The target is the molybdopterin synthase sulfur carrier subunit from Alphaproteobacteria.

Target sequence: MNLKYFAWIAEIIDKREESLEIPSGIETIGQLIDYLSSIDEAYKKAFEKRKSIKFAVNRVLVNENELISKADEVAFFPPMTGG

Starting nanobody, numbered sequentially along the chain: QVQLVESGGGSVQAGGSLRLSCAASGNTFSILQYGWFRQAPGKEREGVAALITEDGSTYYADSVKGRFTVSLDNAKNTVYLQMNSLKPEDTALYYCAAKAKRDDDDDDDDGGIDYWGQGTQVTVSA

Co-folded model of the target and the binder:
Amino acid sequence: MNLKYFAWIAEIIDKREESLEIPSGIETIGQLIDYLSSIDEAYKKAFEKRKSIKFAVNRVLVNENELISKADEVAFFPPMTGG
Amino acid sequence: QVQLVESGGGSVQAGGSLRLSCAASGNTFSILQYGWFRQAPGKEREGVAALITEDGSTYYADSVKGRFTVSLDNAKNTVYLQMNSLKPEDTALYYCAAKAKRDDDDDDDDGGIDYWGQGTQVTVSA
Repeated sequence: MNLKYFAWIAEIIDKREESLEIPSGIETIGQLIDYLSSIDEAYKKAFEKRKSIKFAVNRVLVNENELISKADEVAFFPPMTGG
Repeated sequence: QVQLVESGGGSVQAGGSLRLSCAASGNTFSILQYGWFRQAPGKEREGVAALITEDGSTYYADSVKGRFTVSLDNAKNTVYLQMNSLKPEDTALYYCAAKAKRDDDDDDDDGGIDYWGQGTQVTVSA
């Protein structure tokens, strides 16, 4: 899975991009965030404000319930709030 | 400080096209991402498209993917939204928005967008 981080999210994680092997059973963005937060304090800190983070799967804006697969690109960036 | 001014809105029949422009002025070097939002009467404002200035990556709402294209002209500091194959459900007030880098504030501010344009109306008739 290819992961991209932007702005203050990338600063906290200290990465802009990575390829990461995701365990079986992680099928949604929300589950992915929970997994990342469990493996490193940097991810945990970045995702403390997950309500303030926008998500995309293969360049399409999605919510935490969006399904993902191992071949997807998942991006995390600051809010473009609409409510 | 940044100012955003939208233009290009109007009325069009379904299947038509419009191109919105958003001219940015001021400290545009501080902008991390541009966005287009829309709000239909009685509905919440929703994100339509984003452009990340760091690498030029673009992102779209599922409802507009394949129909809308966001782009940036750095020389003119102008963001465009090309809207093709317009549908009546695309009728809304469209806003340009920008998120800026912060130097001396808490970087984990979850307030969202720092700058908004005034909005430009797009009306798509059946």

All structures and binding effects described here are predicted by computation; none has been measured.

The first mutant is Y59W+G111T, in the binder's CDR2 and CDR3. The starting design, which is the initial baseline, has no reliable pose, so Tyr59 and Gly111 have no assignable contacts. The pair is expected to reduce affinity and is dropped. The mutant cannot be placed reliably either, leaving the cause open.

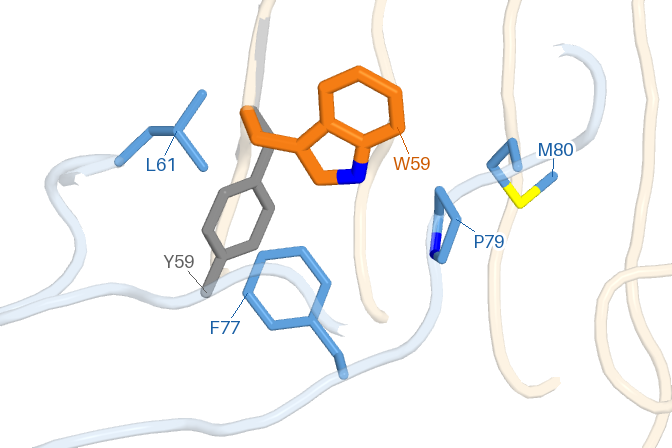
Y59W near target Leu61, Phe77, Pro79 and Met80, with the old binder laid onto the new pose (old side chain gray, new orange, target blue). Only one of the repeated predictions is pictured each time, with dashes for its possible hydrogen bonds; a bond that most other predictions lack is treated as absent in the text.

D55T replaces a CDR2 aspartate whose partners are likewise unknown. This mutant is inferior by the score. It removes a negative charge, but without a settled pose no contact explains the loss.

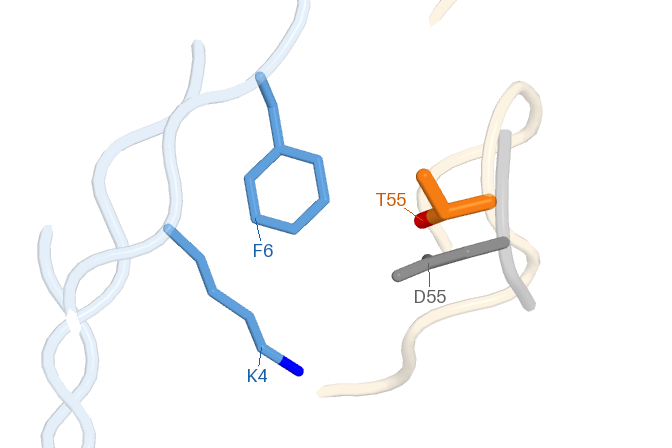
D55T beside target Lys4 and Phe6.

T58K puts a long, charged side chain in place of CDR2 Thr58, also without known contacts. The modelled interface improves greatly, and the mutant becomes the baseline. The binder now has a defined pose, yet Lys58 only grazes target Arg59. Direct contact hardly accounts for the gain, which may come from a change in local backbone preference.

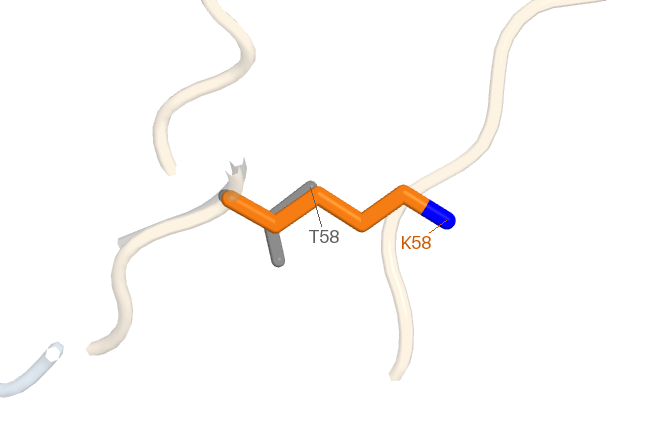
T58K, with no target residue near enough to draw.

Q33E alters CDR1 Gln33, which hydrogen-bonds to the target's Pro78 backbone and rests against its Met80. The substitution is expected to hurt. Glu33 lies against target Phe77 and Met80 without the hydrogen bond, and binder Ile52 loses its contact with Phe77. The likely reason is that a carboxylate, unlike an amide, cannot donate to a backbone carbonyl.

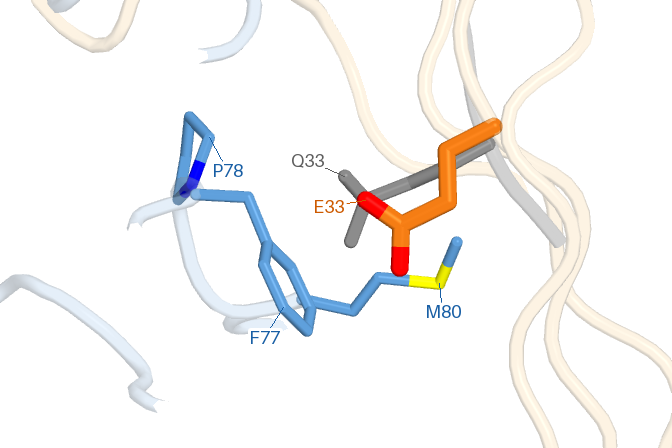
Q33E among target Phe77, Pro78 and Met80.

D55T+A97Q changes Asp55, which in this baseline forms a salt bridge with target Lys4 and leans on target Phe6, and CDR3 Ala97, at the edge of target Met80. By the model, this mutant is far less likely to bind. No dependable pose remains. Losing the salt bridge is a plausible cause, though the larger Gln97 may contribute.

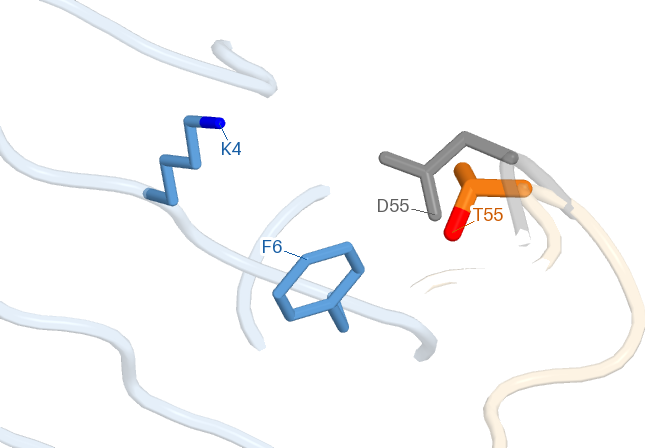
D55T from the double mutant, with target Lys4 and Phe6.

Q33W sets a bulky indole where Gln33 meets the target's Pro78 backbone and Met80. The modelled interface deteriorates sharply. The binder's placement becomes uncertain, perhaps because the ring is hard to accommodate in these surroundings.

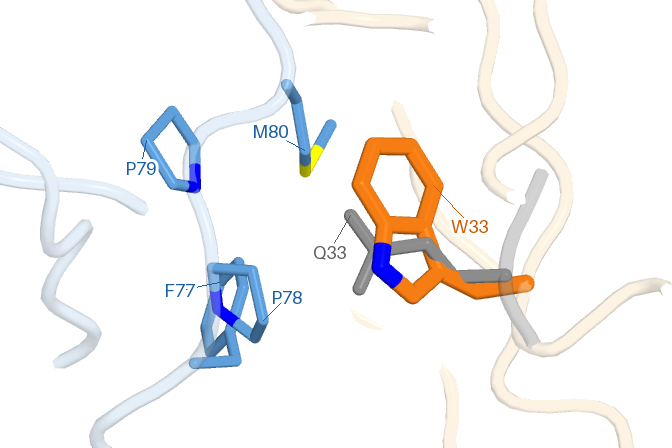
Q33W beside target Phe77, Pro78, Pro79 and Met80.

Y59N shrinks binder Tyr59, which covers a largely nonpolar target patch of Phe6, Ala56, Arg59, Leu61, Ala75 and Phe77. It is expected to reduce affinity greatly. The defined pose is lost, probably because a short, polar amide cannot fill the space the ring occupies.

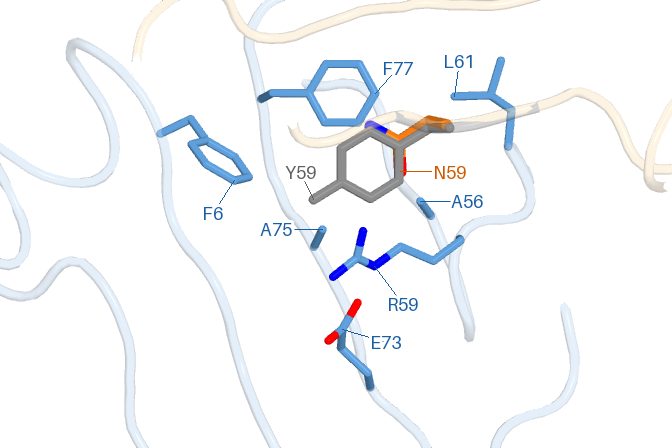
Y59N laid onto the earlier pose, near target Phe6, Arg59, Leu61 and Phe77.

Y34M replaces CDR1 Tyr34, which only brushes target Met80. By the score, the mutant is inferior to the baseline. Met34 makes the same marginal contact, so the interface offers no explanation; the tyrosine may help support the binder's own loops.

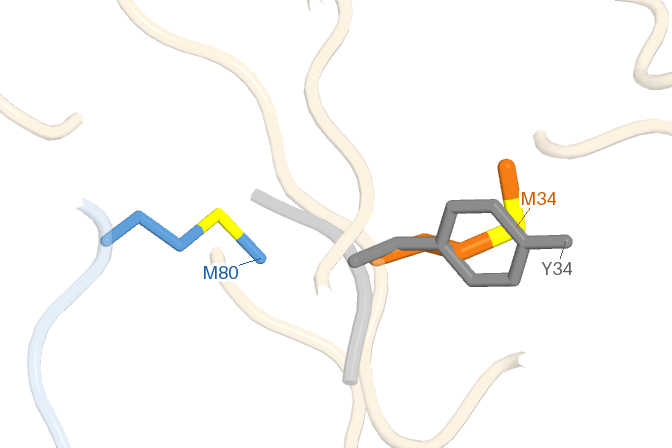
Y34M near target Met80.

D55G removes the Asp55 side chain that engages target Lys4 and Phe6. This is expected to hurt badly. The mutant has no trustworthy pose. Together with the threonine mutants, it suggests that the carboxylate matters here, although glycine may also loosen the loop.

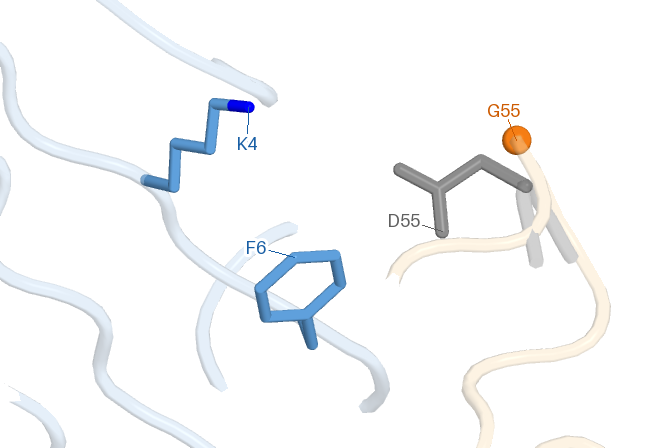
D55G beside target Lys4 and Phe6.

Y59R offers a flexible cation in place of the binder ring lying across the target's Phe6, Leu61 and Phe77 patch. The model finds binding much less likely. It yields no clear pose, plausibly because a positive charge suits neither the nonpolar surface nor the target's own Arg59.

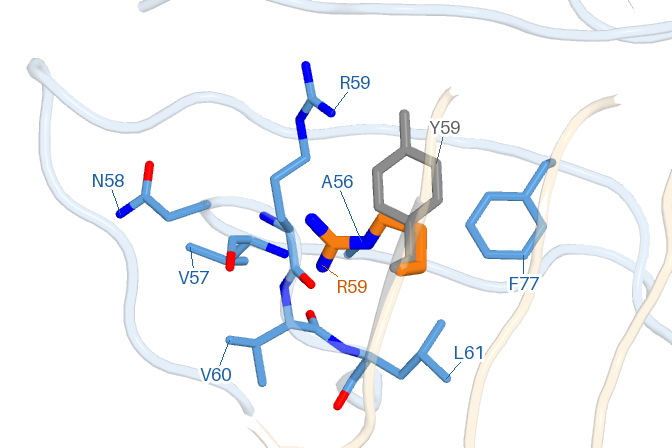
Y59R laid onto the earlier pose, near target Ala56, Arg59, Leu61 and Phe77.

Y59W, now on its own, keeps an aromatic residue where Tyr59 covers that same patch. The mutant is far inferior by the score. Again the binder cannot be positioned with confidence. Aromatic character alone seems insufficient, and the site probably depends on tyrosine's particular size and shape.

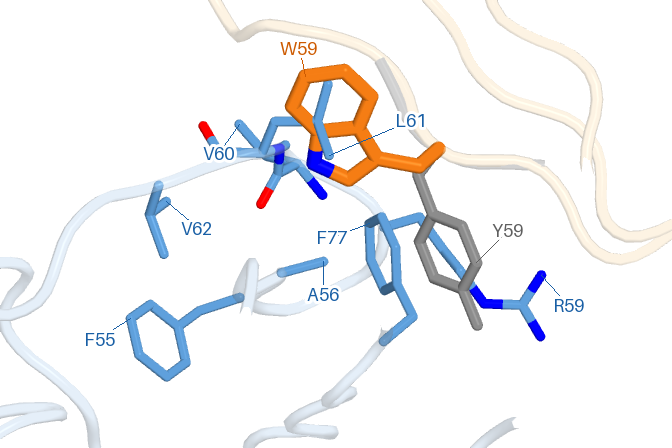
Y59W laid onto the earlier pose, near target Ala56, Arg59, Leu61 and Phe77.

Q33W+A98Y replaces both Gln33, the partner of target Pro78 and Met80, and CDR3 Ala98, which scarcely reaches Met80. The modelled interface deteriorates. Trp33 hydrogen-bonds to the Pro78 backbone and lies against target Phe77, Pro79 and Met80, while Tyr98 stays peripheral. Binder Ala97 gains contact with Met80, but binder Tyr59 loses Phe77. The setback is smaller than with Q33W alone, so Tyr98 may indirectly help accommodate the indole.

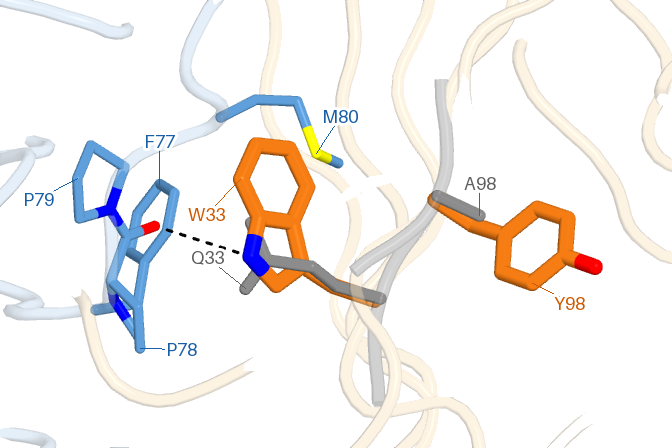
Q33W+A98Y with target Phe77, Pro78, Pro79 and Met80.

G35I+S57Y enlarges two small binder residues: Gly35, on the fringe of target Met80, and Ser57, hydrogen-bonded to target Lys4. The pair is expected to reduce affinity substantially. No reliable pose emerges. Either larger side chain could cause crowding, and their effects cannot be separated.

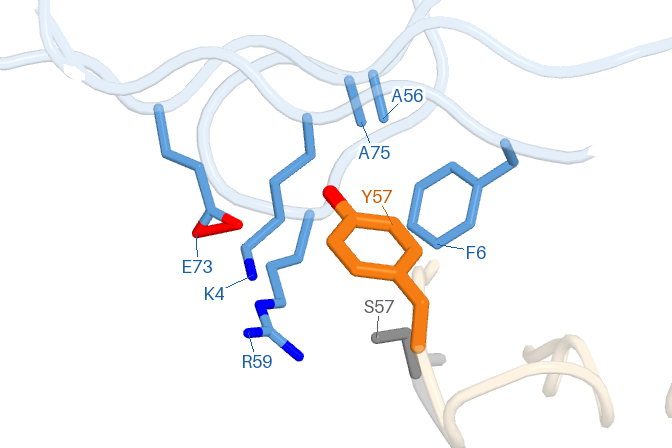
S57Y near target Lys4, Phe6, Arg59 and Glu73.

D110S+D114A removes two CDR3 charges. Asp110 rests on target Trp8 and makes a backbone hydrogen bond to it, while Asp114 touches target Met80 and bonds to the target's Thr81 backbone. The pair is expected to enhance affinity greatly and joins T58K in the baseline. Ser110 has no lasting target contact, and Ala114 keeps only Met80. Binder Ala97 settles against Met80, and binder Lys99 leaves target Pro78. Less charge in this very acidic loop, or a more nonpolar setting for Met80, may outweigh the lost hydrogen bonds, but neither substitution can be credited alone.

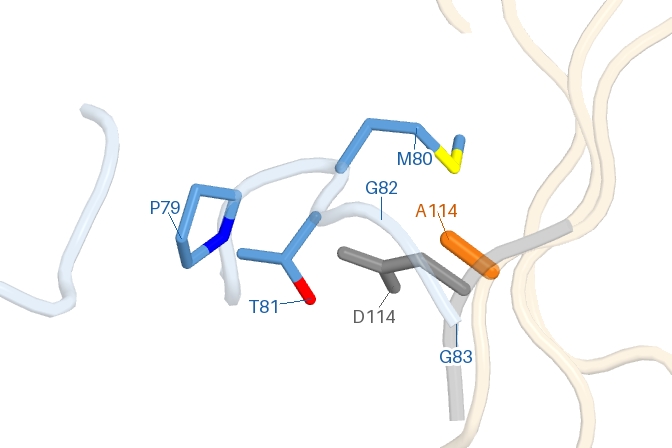
D114A beside the target stretch from Pro79 to Gly83.

K58P exchanges binder Lys58, in glancing contact with target Arg59, for a rigid proline. The mutant is superior by the score and becomes the baseline. Pro58 is just as peripheral, but binder Gln33 gains contact with target Phe77. Since both lysine and proline are favored over threonine, backbone shape next to binder Tyr59 probably matters more than charge.

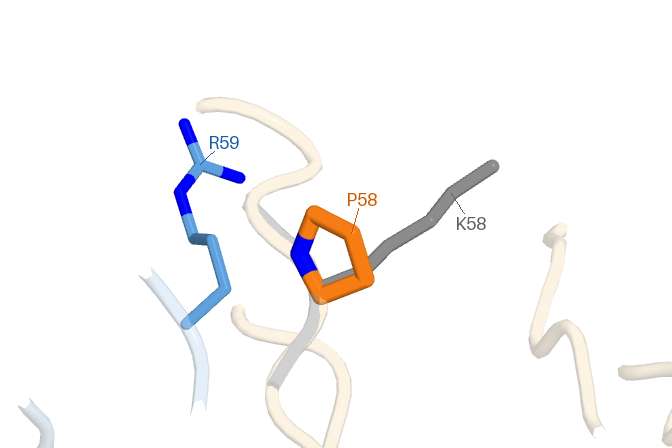
K58P near target Arg59.

A50M+S57Q lengthens two CDR2 side chains. Ala50 skims target Phe77, and Ser57 now only brushes target Lys4, Phe6 and Arg59. The modelled interface deteriorates markedly. Met50 reaches Phe77, and Gln57 lies against Arg59 and hydrogen-bonds to it. However, binder Tyr59 loses Phe6 and Phe77, and binder Gln33 also loses Phe77, so the new contacts appear to displace more valuable ones.

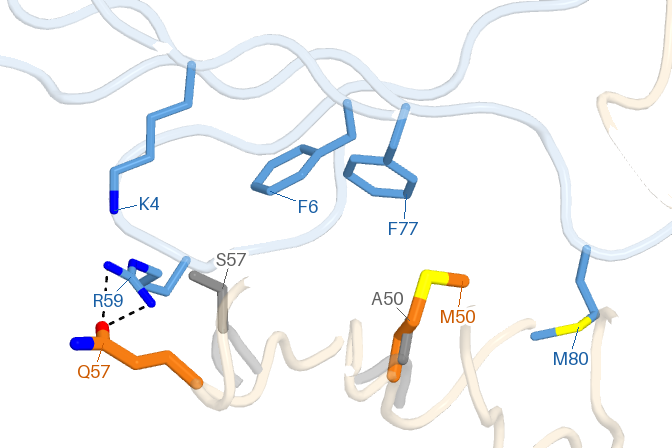
A50M+S57Q with target Lys4, Phe6, Arg59, Phe77 and Met80.

G111V adds a branched side chain at CDR3 Gly111, which hardly meets target Gly83. By the model, binding is about as likely as before, and the baseline stands. Val111 remains marginal. Binder Lys99 and Ser110 gain contact with target Pro78 and Trp8 respectively, while binder Gln33 loses target Phe77, shifts that may cancel out.

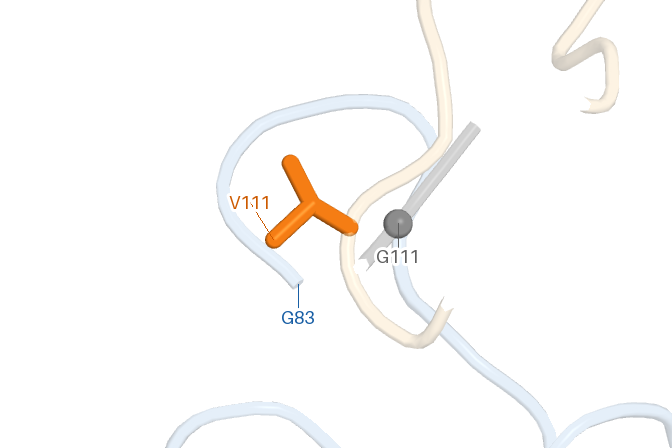
G111V near target Gly83.

E54L replaces CDR2 Glu54, which lies along target Arg16 and forms a salt bridge with it. The substitution is expected to hurt considerably. Leu54 still touches Arg16 but cannot pair with its charge, and binder Gln33 loses target Phe77. The charge pairing is probably what makes this position valuable.

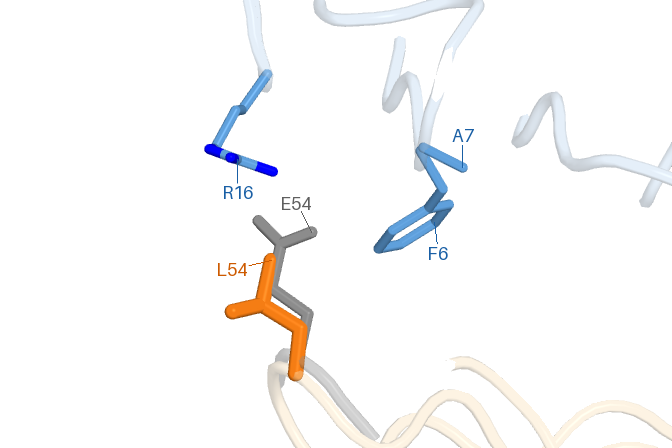
E54L with target Phe6, Ala7 and Arg16.

K99Y changes CDR3 Lys99, which hydrogen-bonds to the target backbone at Pro79 and Met80 and rests against Met80. The mutant is much less likely to bind, by the model. Tyr99 contacts target Pro78 and Met80 without those bonds, and binder Gln33 again loses target Phe77. Ring packing seems a poor substitute for lysine's hold on the backbone.

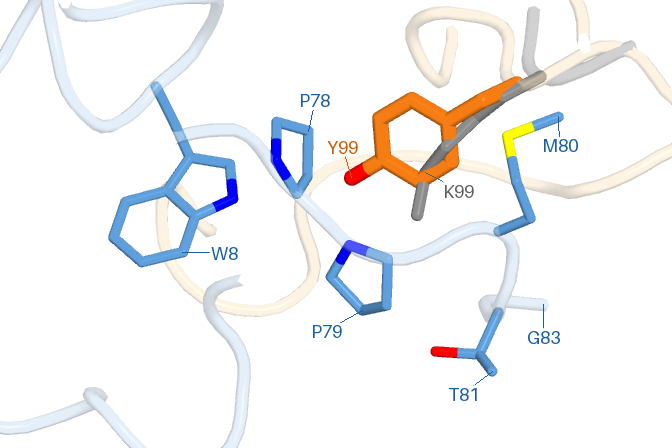
K99Y among target Trp8, Pro78, Pro79 and Met80.

The best design overall is T58P+D110S+D114A relative to the start. It is far superior to the starting nanobody by the score and has a confidently predicted interface.

Final sequence: QVQLVESGGGSVQAGGSLRLSCAASGNTFSILQYGWFRQAPGKEREGVAALITEDGSPYYADSVKGRFTVSLDNAKNTVYLQMNSLKPEDTALYYCAAKAKRDDDDDDDSGGIAYWGQGTQVTVSA

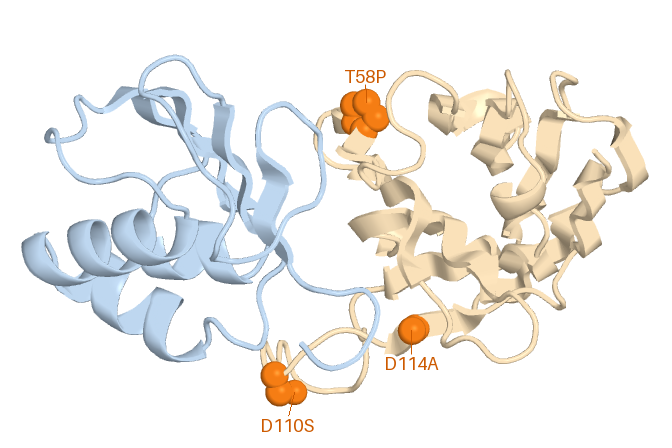
The final complex, with the target pale blue, the binder pale orange and side chains that differ from the start as orange spheres.

The predictions favor a binder that covers two nonpolar features of the target. The patch around target Phe6, Leu61 and Phe77 takes binder Tyr59, preferred over asparagine, arginine and tryptophan, with Ile52 alongside. Target Met80 takes binder Phe37 and Trp116 together with the small Ala97 and Ala114.

Around these, the favored binder has hydrogen-bond donors, Gln33 and Lys99, facing the target backbone from Pro78 to Met80, and acids, Glu54 and Asp55, facing target Arg16 and Lys4 respectively. In the framework, which no mutant probes, Tyr60 pairs backbone to backbone with target Arg59 and Leu61, while Asp62 and Lys65 rest on target Val60.

The predictions also favor proline at binder position 58 and the joint removal of the acids at 110 and 114. They disfavor giving up either salt bridge, replacing the donors at 33 and 99, or adding bulk at 57 along with 35 or 50, where a new contact can come at the expense of the packing around Tyr59.